# Substitutions in a nanobody against a cyanobacterial cyclic nucleotide-binding protein

The target was a cyclic nucleotide-binding domain-containing protein from Cyanobacteriota.

Target sequence: MLEPAETVKIFQKQPTIKKFSSGQTIFTDGEVGDCMYGILSGEVELYVDGKVVETIHAGDVFGMGALVVPEQTRASTAIAKTDSELAILDRRGFLFAVQETPMFALLVMRSYSERLRTLKRSI

Starting nanobody: QVQLQESGGGLVQAGGSLRLSCKASGITFSNIIMTWYRQAPGKERELVALIAVRGYAATVDSVKGRFTISRDNVQNTVYLEMNNLKPEDTAVYYCNAQDYLRLVDYWGQGTQVTVSS

The predicted pose of the binder on its target:
């Protein structure tokens, strides 16, 4: 079955893949965001108030919140934990992927659901 | 029961063409993403092409412009047209059906494609 990150890459009309070195900032809490990311290789940590709140692994996605909330702002700081290769999908590409295959939306929701379950167990 | 049957593989010289077919049965085609994967000896299985429910078709960069995926919903069949074949395309090609309602996928048994120099 396709992983969420592979789906992001496939639905790019123009290939947009960026490499990040370990420790490099991908985006900062509070900034305006216009894209989401799929992790093709590496790992990414999400920070809130200077604390790691999530670690996201290769095959998964992040950054969708800025595409769906009215403020279009990031709710966390994303930093590459390891050297990482990320596929990028802007708002138009996200809507196109959802329109072409509803499974894309289900994969994103599953990713969020699994991460939410993990967070609930850690409190 | 779900069944996927690939056909159309074989031996071809470099620069040649092949058309792979994958016939699906026991599956509601309207809810299914069809994909082609390939696996070369000693390598991991890799995605080649995808065709989405509404007809969006995409291929990976290594075969872009040479391979075309299409589907025939009347015959429940997916095709992979492979042109300008290279020795690097030598692999077993697998058809895959992803059922997003059941969150499960199905695999064919594969068809060998061999491209000689």
């Amino acid at each position: 079955m396709l992983e969420p990150a592979e789906t992001v890459k496939i639905f790019q009309k123009q290939p947009t893949i960026k490499k990040f070195s370990s420790g490099q900032t991908i985006f900062t809490d509070g900034e305006v965001g216009d894209c989401m990311y799929g992790i093709l290789s590496g790992e990414v940590e999400l920070y809130v108030d200077g604390k790691v709140v999530e670690t996201i692994h290769a095959g998964d996605v992040f950054g969708m919140g800025a595409l769906v909330v009215p403020e279009q702002t990031r709710a966390s700081t994303a930093i590459a934990k390891t050297d990482s290769e990320l596929a990028i999908l802007d708002r138009r590409g996200f809507l196109f992927a959802v329109q072409e295959t509803p499974m894309f939306a289900l994969l994103v929701m599953r990713s969020y659901s699994e991460r939410l379950r993990t967070l609930k167990r850690s409190i | 029961q779900v069944q996927l049957q690939e056909s159309g593989g074989g031996l071809v010289q470099a620069g040649g063409s092949l058309r792979l077919s994958c016939k699906a049965s026991g599956i509601t085609f309207s809810n299914i993403i069809m994909t082609w994967y390939r696996q070369a000896p000693g390598k991991e299985r890799e995605l080649v092409a995808l065709i989405a429910v509404r007809g969006y078709a995409a291929t990976v960069d290594s075969v872009k412009g040479r391979f075309t995926i299409s589907r025939d919903n009347v015959q429940n069949t997916v095709y992979l047209e492979m042109n300008n074949l290279k020795p690097e395309d030598t692999a077993v090609y697998y058809c895959n059906a992803q059922d997003y309602l059941r969150l499960v996928d199905y695999w064919g048994q594969g068809t060998q494609v061999t491209v000689s120099s």

None of these binders was made or assayed, and all structures and binding effects are predictions.

## 1. Positions 56 and 103

The first mutant, with tryptophan in place of Tyr56 and isoleucine in place of Leu103 (numbered sequentially), scored above the starting nanobody and became the baseline. In CDR2, Trp56 lay against the target's Phe11, Phe96 and Glu100, as tyrosine had. In CDR3, Ile103 extended a light touch on target Met1 to Met103, Leu106 and Arg110. Either change may have covered more nonpolar surface.

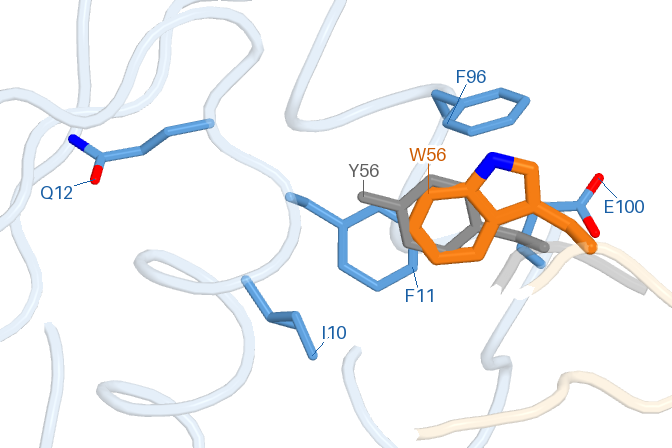
Tryptophan (orange) in place of Tyr56 (gray), with target residues including Phe11, Phe96 and Glu100 in blue. The close-ups each come from a single predicted structure, whose polar contacts are dashed; the description keeps to bonds found in a majority of the models.

## 2. Positions 96 and 100

Threonine in place of Asn96 and leucine in place of Tyr100, both in CDR3, were together predicted to be harmful. Position 96 lost a marginal contact with target Met1. Leu100 kept the tyrosine's partners, target Pro102 and Met103, and binder Gln98 also reached Met103, so the contacts offered no clear explanation.

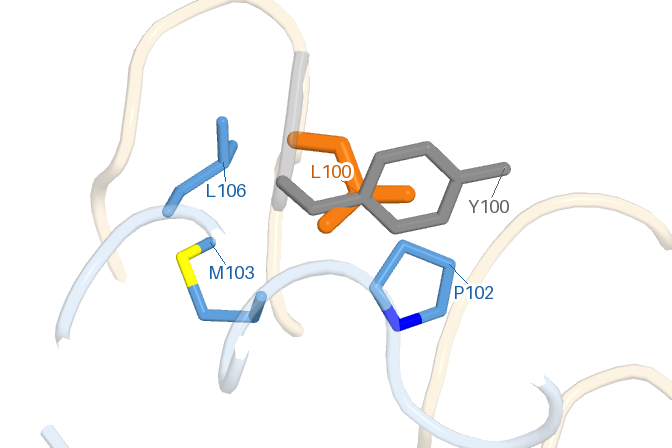
Leucine in place of Tyr100, beside target Pro102, Met103 and Leu106.

## 3. Positions 56, 99 and 105

With tyrosine in place of Trp56 and glutamate in place of both Asp99 and Asp105, the nanobody scored below the baseline. Tyr56 added a hydrogen bond to the backbone of target Ile10, and both CDR3 glutamates preserved the aspartates' contacts. Binder Leu50, however, parted from target Thr101. An extra hydrogen bond did not guarantee a better design.

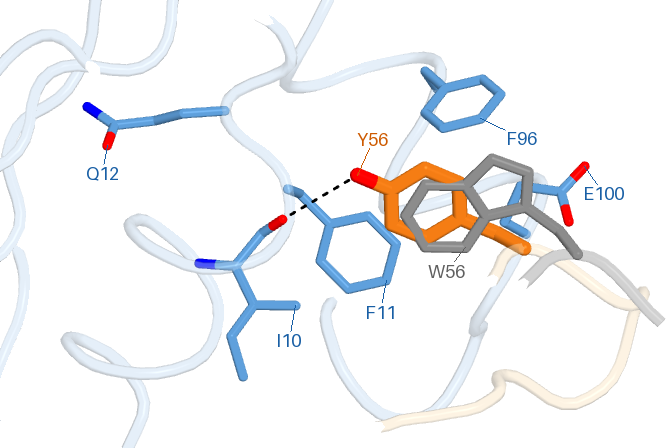
Tyrosine in place of Trp56, near target Ile10, Phe11, Phe96 and Glu100.

## 4. Positions 33, 98, 99 and 105

A mutant carrying valine in place of Ile33, alanine in place of Gln98 and glycine in place of both Asp99 and Asp105 scored far below the baseline. It could not be placed reliably on the target. Gln98 and Asp105 had hydrogen-bonded to the backbone of target Leu2 and Met1, respectively, so removing their polar groups may have released the target's N-terminus.

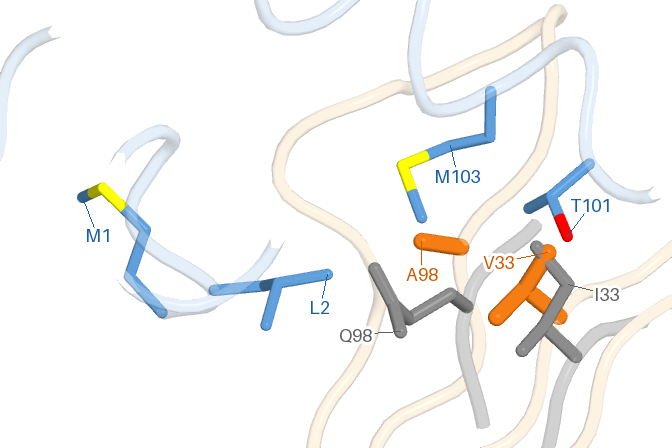
Valine in place of Ile33 and alanine in place of Gln98, with target Met1, Leu2, Thr101 and Met103.

## 5. Positions 53 and 54

Isoleucine in place of Val53, paired with serine in place of Arg54, was predicted to be helpful, and both CDR2 substitutions were kept. Ser54 hydrogen-bonded to target Glu100, which arginine had only grazed, while Ile53 brushed target Pro102 as well as Glu100. The new bond or the longer aliphatic side chain could have accounted for the gain.

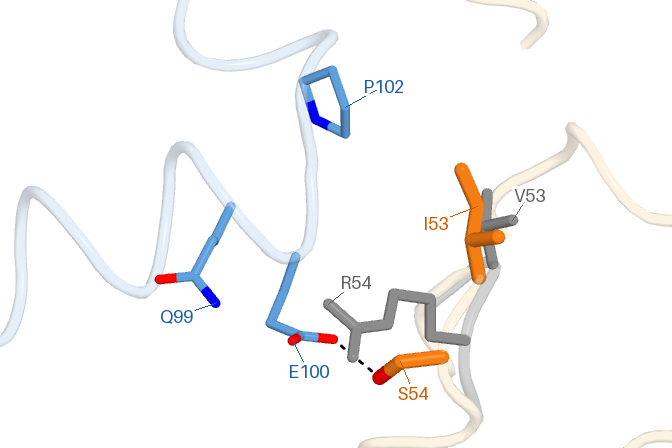
Serine in place of Arg54 and isoleucine in place of Val53, beside target Gln99, Glu100 and Pro102.

## 6. Positions 50, 53, 56 and 105

Phenylalanine in place of each of Leu50, Ile53 and Trp56, with methionine in place of Asp105, scored below the baseline. In CDR2, Phe50 added contacts with target Leu2, Ile10 and Phe11, but Phe53 had no stable partner and binder Ala58 left Ile10. Met105 still rested on target Met1, though without the carboxylate that had bonded to its backbone.

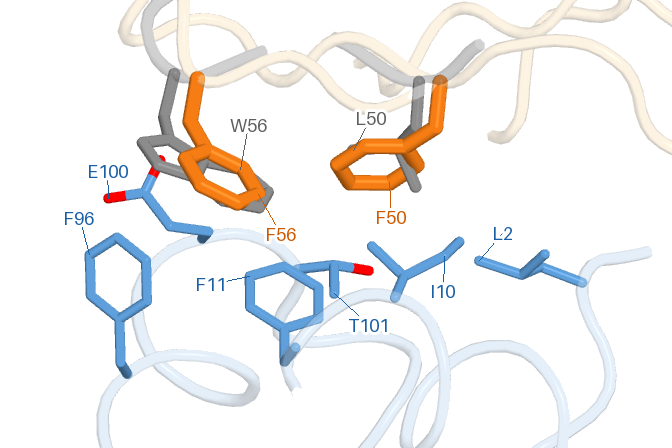
Phenylalanine in place of Trp56 and Leu50, among target Leu2, Ile10, Phe11 and Phe96.

## 7. Positions 50, 54, 99 and 105

Valine in place of Leu50, histidine in place of Ser54, methionine in place of Asp99 and isoleucine in place of Asp105 were jointly predicted to be very harmful. No dependable complex emerged. The side chains that had hydrogen-bonded to target Glu100 and Met1 were both gone, which may have loosened CDR2 and CDR3 at once.

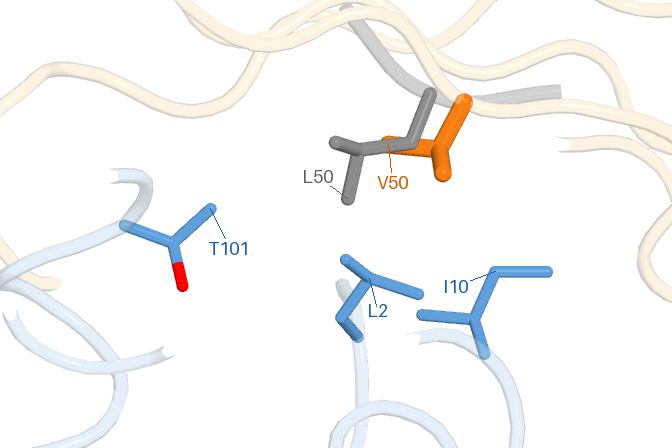
Valine in place of Leu50, with target Leu2, Ile10 and Thr101.

## 8. Positions 31, 54, 56 and 98

This mutant had serine in place of Asn31, arginine in place of Ser54, phenylalanine in place of Trp56 and glutamate in place of Gln98. It scored above the baseline and replaced it. Phe56 retained the tryptophan's contacts, and the backbones of binder residues 53, 54 and 56 now hydrogen-bonded to target Glu100. Where Gln98 had been only loosely engaged in the preceding baseline, Glu98 lay against target Met1 and bonded to the Leu2 backbone. Ser31 in CDR1 made no lasting contact. The new bonds plausibly outweighed lost packing on target Ile10 and Thr101.

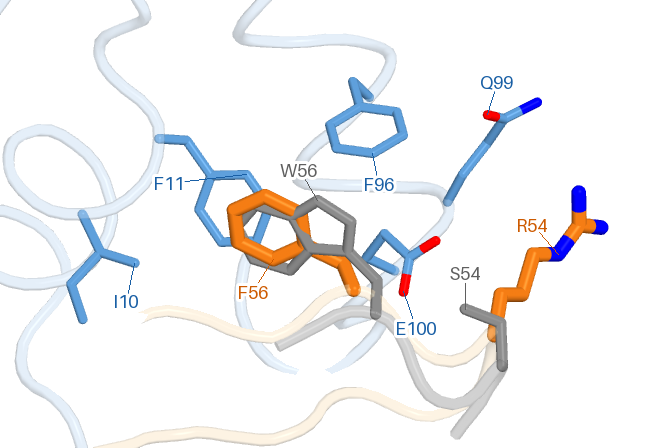
Phenylalanine in place of Trp56 and arginine in place of Ser54, near target Phe11, Phe96, Gln99 and Glu100.

## 9. Positions 53 and 56

With valine in place of Ile53 and glycine in place of Phe56, the design scored far below the baseline. Its position on the target was uncertain. Earlier designs had accommodated Val53, so the likelier cause was removal of the ring that had covered target Phe11 and Phe96.

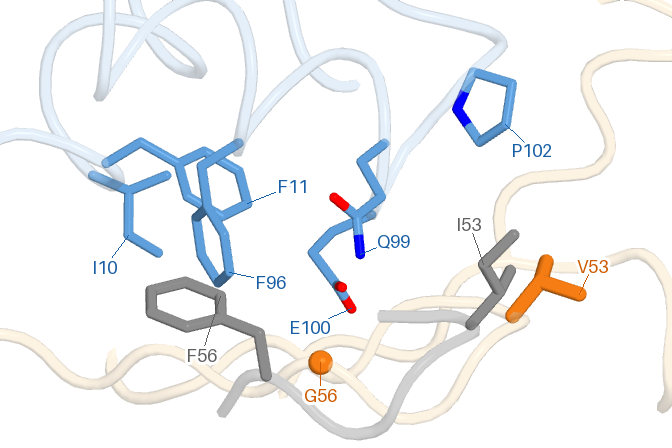
Glycine in place of Phe56 and valine in place of Ile53, with target Phe11, Phe96, Glu100 and Pro102.

## 10. Positions 53, 103 and 105

Histidine in place of Ile53, threonine in place of Ile103 and lysine in place of Asp105 made a combination predicted to be very harmful. The complex could not be modelled with confidence. More polar groups replaced isoleucines that had rested on target Pro102 and Leu106, and lysine, unlike aspartate, was ill suited to accepting a hydrogen bond from target Met1. Any of these could have contributed.

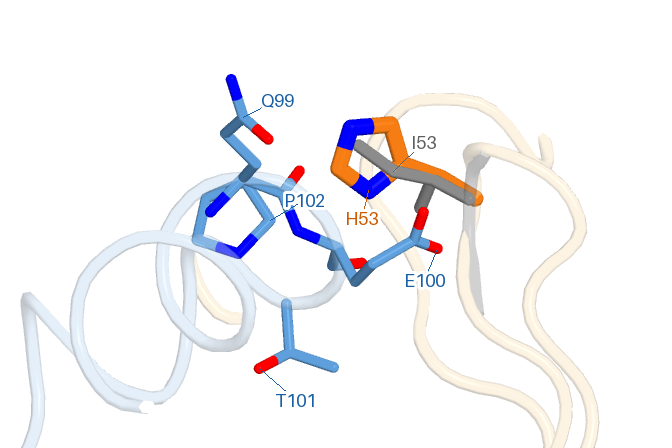
Histidine in place of Ile53, superimposed on the earlier design's pose, beside target residues Gln99 to Pro102.

## 11. Positions 33, 52 and 104

Alanine in place of Ile33, glycine in place of Ala52 and arginine in place of Val104 scored above the baseline and were carried forward together. Ala33 in CDR1 still met target Thr101, Gly52 eased away from target Glu100, and position 104 remained peripheral. Binder Leu50 gained contacts with target Phe11 and Thr101, and Ala58 regained target Ile10. The two smaller residues may have let their neighbours settle closer.

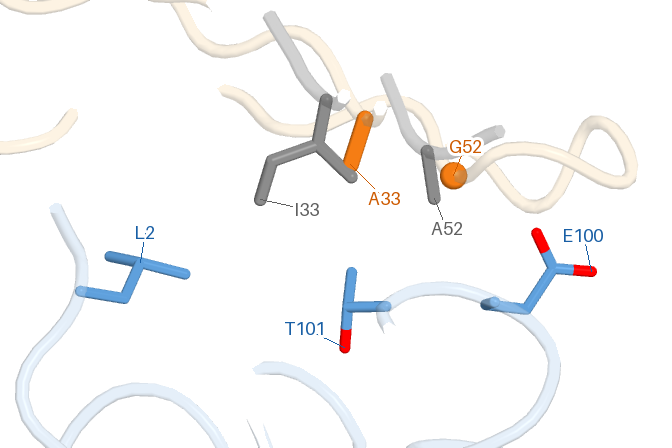
Alanine in place of Ile33 and glycine in place of Ala52, near target Leu2, Glu100 and Thr101.

## 12. Positions 50, 52, 100 and 103

A mutant with histidine in place of Leu50, leucine in place of both Gly52 and Ile103, and proline in place of Tyr100 scored far below the baseline. Position 50 exchanged target Leu2, Phe11 and Thr101 for Ile10 alone, and Pro100 lost target Pro102. Leu52 reached target Phe11 and Glu100, but binder Ile53 lost its packing on Glu100 and Gly55 its hydrogen bond, suggesting that the added bulk displaced CDR2.

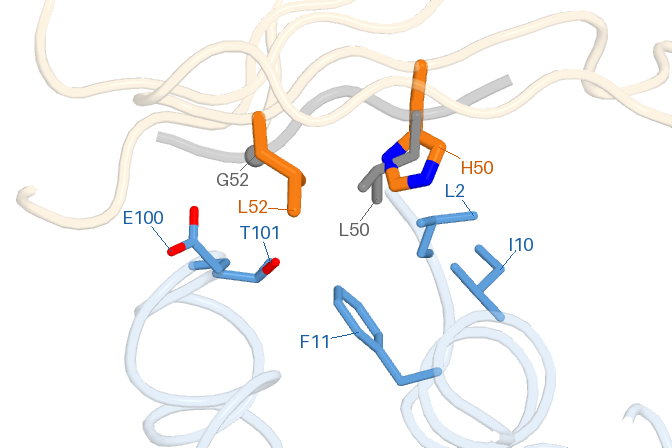
Histidine in place of Leu50 and leucine in place of Gly52, among target Leu2, Ile10, Phe11 and Glu100.

## 13. Positions 50 and 54

Tyrosine in place of Leu50, together with glutamine in place of Arg54, was predicted to be very harmful. Tyr50 met target Phe96 instead of the leucine's partners, and Gln54 held target Glu100 but not Gln99. Binder Ala33 and Ala58 also lost their contacts, as though the nanobody had shifted to make room for the ring.

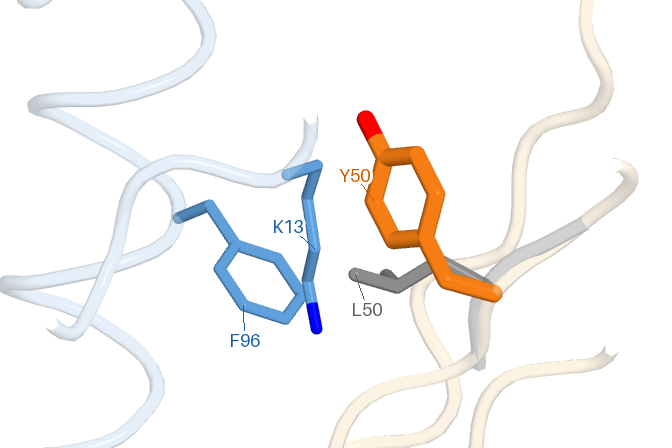
Tyrosine in place of Leu50, with the old binder superimposed on the new pose, near target Lys13 and Phe96.

## 14. Positions 50, 55, 56 and 103

Given asparagine in place of Leu50, phenylalanine in place of Gly55, tryptophan in place of Phe56 and tyrosine in place of Ile103, the nanobody scored below the baseline. Phe55 reached target Phe96, Tyr103 spread from target Leu106 onto Met103 and Leu107, and binder Arg54 formed a salt bridge with target Glu100. Asn50, however, met only target Ile10, and binder Leu47 lost target Leu2. A polar amide in this nonpolar patch may have cost more than the additions returned.

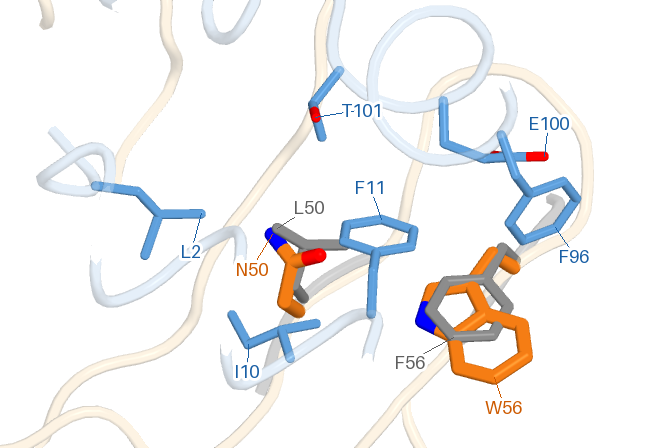
Tryptophan in place of Phe56 and asparagine in place of Leu50, with target Leu2, Ile10, Phe11 and Phe96.

## 15. Positions 50, 53, 56 and 100

Alanine in place of Leu50, threonine in place of Ile53, tyrosine in place of Phe56 and asparagine in place of Tyr100 scored far below the baseline. Tyr56 preserved the ring's contacts, but Ala50 merely skimmed target Ile10. Thr53 and Asn100 gave up their packing around target Pro102 while bonding to the target backbone at Gln99 and Met103, respectively. Hydrogen bonds appeared to be poor compensation for nonpolar contact here.

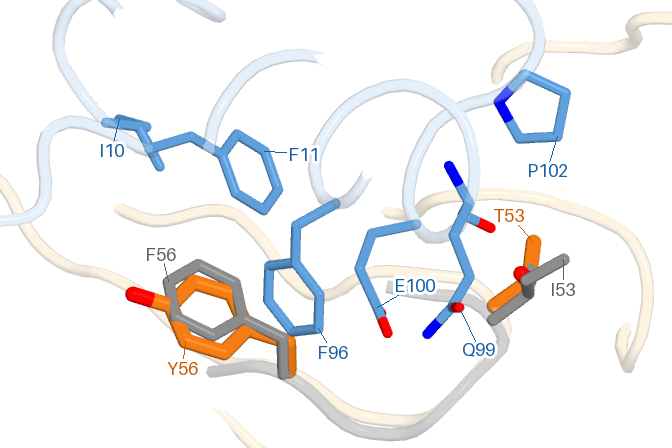
Tyrosine in place of Phe56 and threonine in place of Ile53, beside target Phe11, Phe96, Gln99 and Pro102.

## 16. Positions 53, 98 and 100

Proline in place of Ile53, with aspartate in place of both Glu98 and Tyr100, was predicted to be very harmful. Pro53, which has no amide hydrogen, lost the backbone bonds to target Glu100, as did neighbouring Arg54. The shorter Asp98 no longer bonded to target Leu2, and Asp100 made only glancing contact with the nonpolar surface at target Pro102 and Met103.

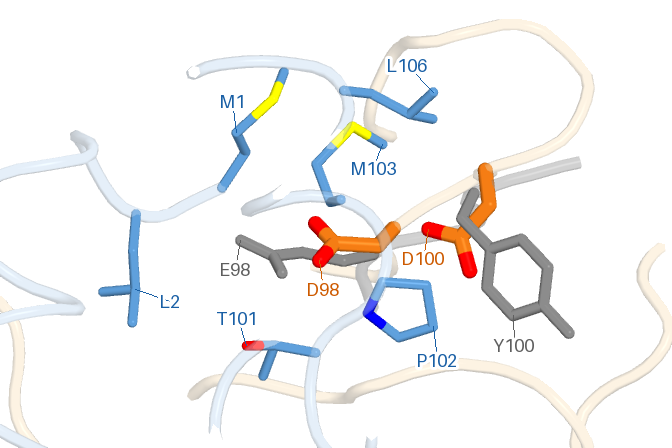
Aspartate in place of Glu98 and Tyr100, near target Met1, Leu2, Pro102 and Met103.

## 17. Positions 32 and 100

Serine in place of Ile32 and alanine in place of Tyr100 were predicted to be helpful as a pair, and both entered the baseline. Neither residue at position 32 engaged the target steadily. Ala100 still met target Pro102 and Met103, so a methyl group apparently sufficed there. Binder Ala58 lost target Ile10, and the contacts left the gain unexplained.

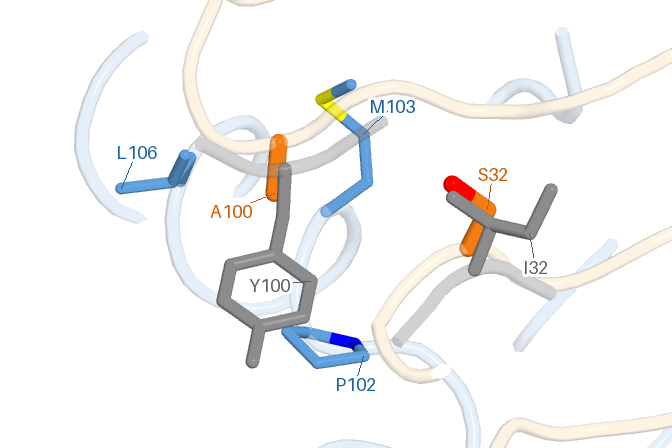
Alanine in place of Tyr100 and serine in place of Ile32, with target Pro102, Met103 and Leu106.

## 18. Positions 28 and 105

Isoleucine in place of Thr28 and glutamate in place of Asp105 were predicted to be harmless, scoring about level with the baseline, and were not kept. Position 28 in CDR1 stayed outside the interface. Glu105 reproduced the aspartate's packing and hydrogen bond at target Met1, suggesting that the carboxylate mattered more than side-chain length.

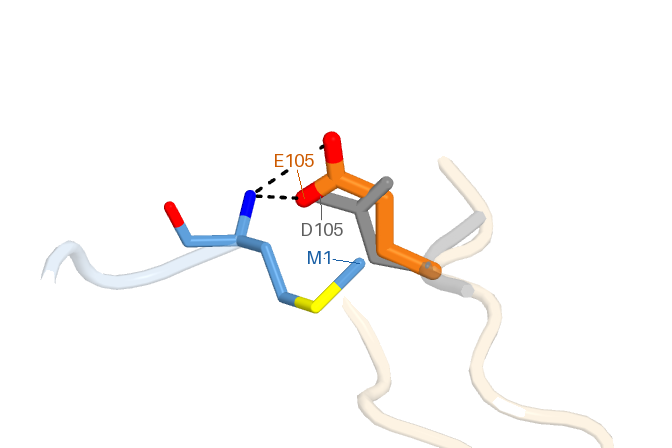
Glutamate in place of Asp105, beside target Met1.

## 19. Positions 53, 54 and 104

The mutant with tyrosine in place of Ile53, leucine in place of Arg54 and asparagine in place of Arg104 scored below the baseline. Most contacts survived, but position 53 kept only part of its backbone bonding to target Glu100, and binder Ala100 lost target Met103. Removing two positive charges may also have played a part.

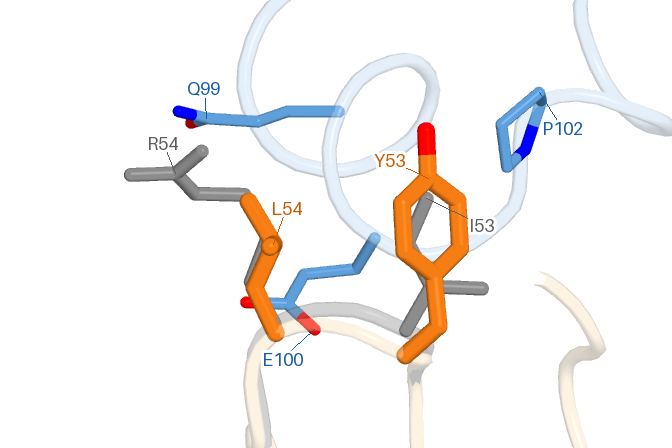
Tyrosine in place of Ile53 and leucine in place of Arg54, near target Gln99, Glu100 and Pro102.

## The best design and what the predictions favored

Mutant 17 was the best design overall, scoring far above the starting nanobody with a confidently predicted interface.

Final sequence: QVQLQESGGGLVQAGGSLRLSCKASGITFSSSAMTWYRQAPGKERELVALIGIRGFAATVDSVKGRFTISRDNVQNTVYLEMNNLKPEDTAVYYCNAEDALRIRDYWGQGTQVTVSS

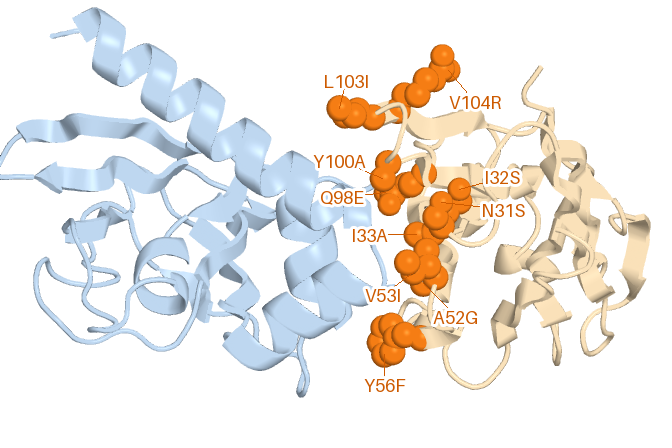
The final complex, with the target in pale blue, the binder in pale orange and side chains that differ from the start as orange spheres.

The predictions favored a nonpolar face against target Leu2, Ile10, Phe11 and Phe96, supplied by framework Leu47, Leu50 and an aromatic residue at 56, phenylalanine in the best design. Every mutant that replaced Leu50 scored lower, although always alongside other substitutions. They also favored a CDR2 backbone able to hydrogen-bond to target Glu100 from positions 53 to 56, with isoleucine at 53 against target Pro102 and small residues at 33 and 52.

In CDR3, the preferred side chains were hydrogen-bond acceptors for the target's N-terminal backbone: glutamate at 98, and aspartate or glutamate at 105. Alanine was enough at binder position 100.

Because substitutions came in groups, the features to avoid are inferences. The predictions disfavored losing the ring at binder position 56, bulk at 52, proline or polar residues at 53, shorter side chains at 98, asparagine or aspartate at 100, and losing the carboxylate at 105.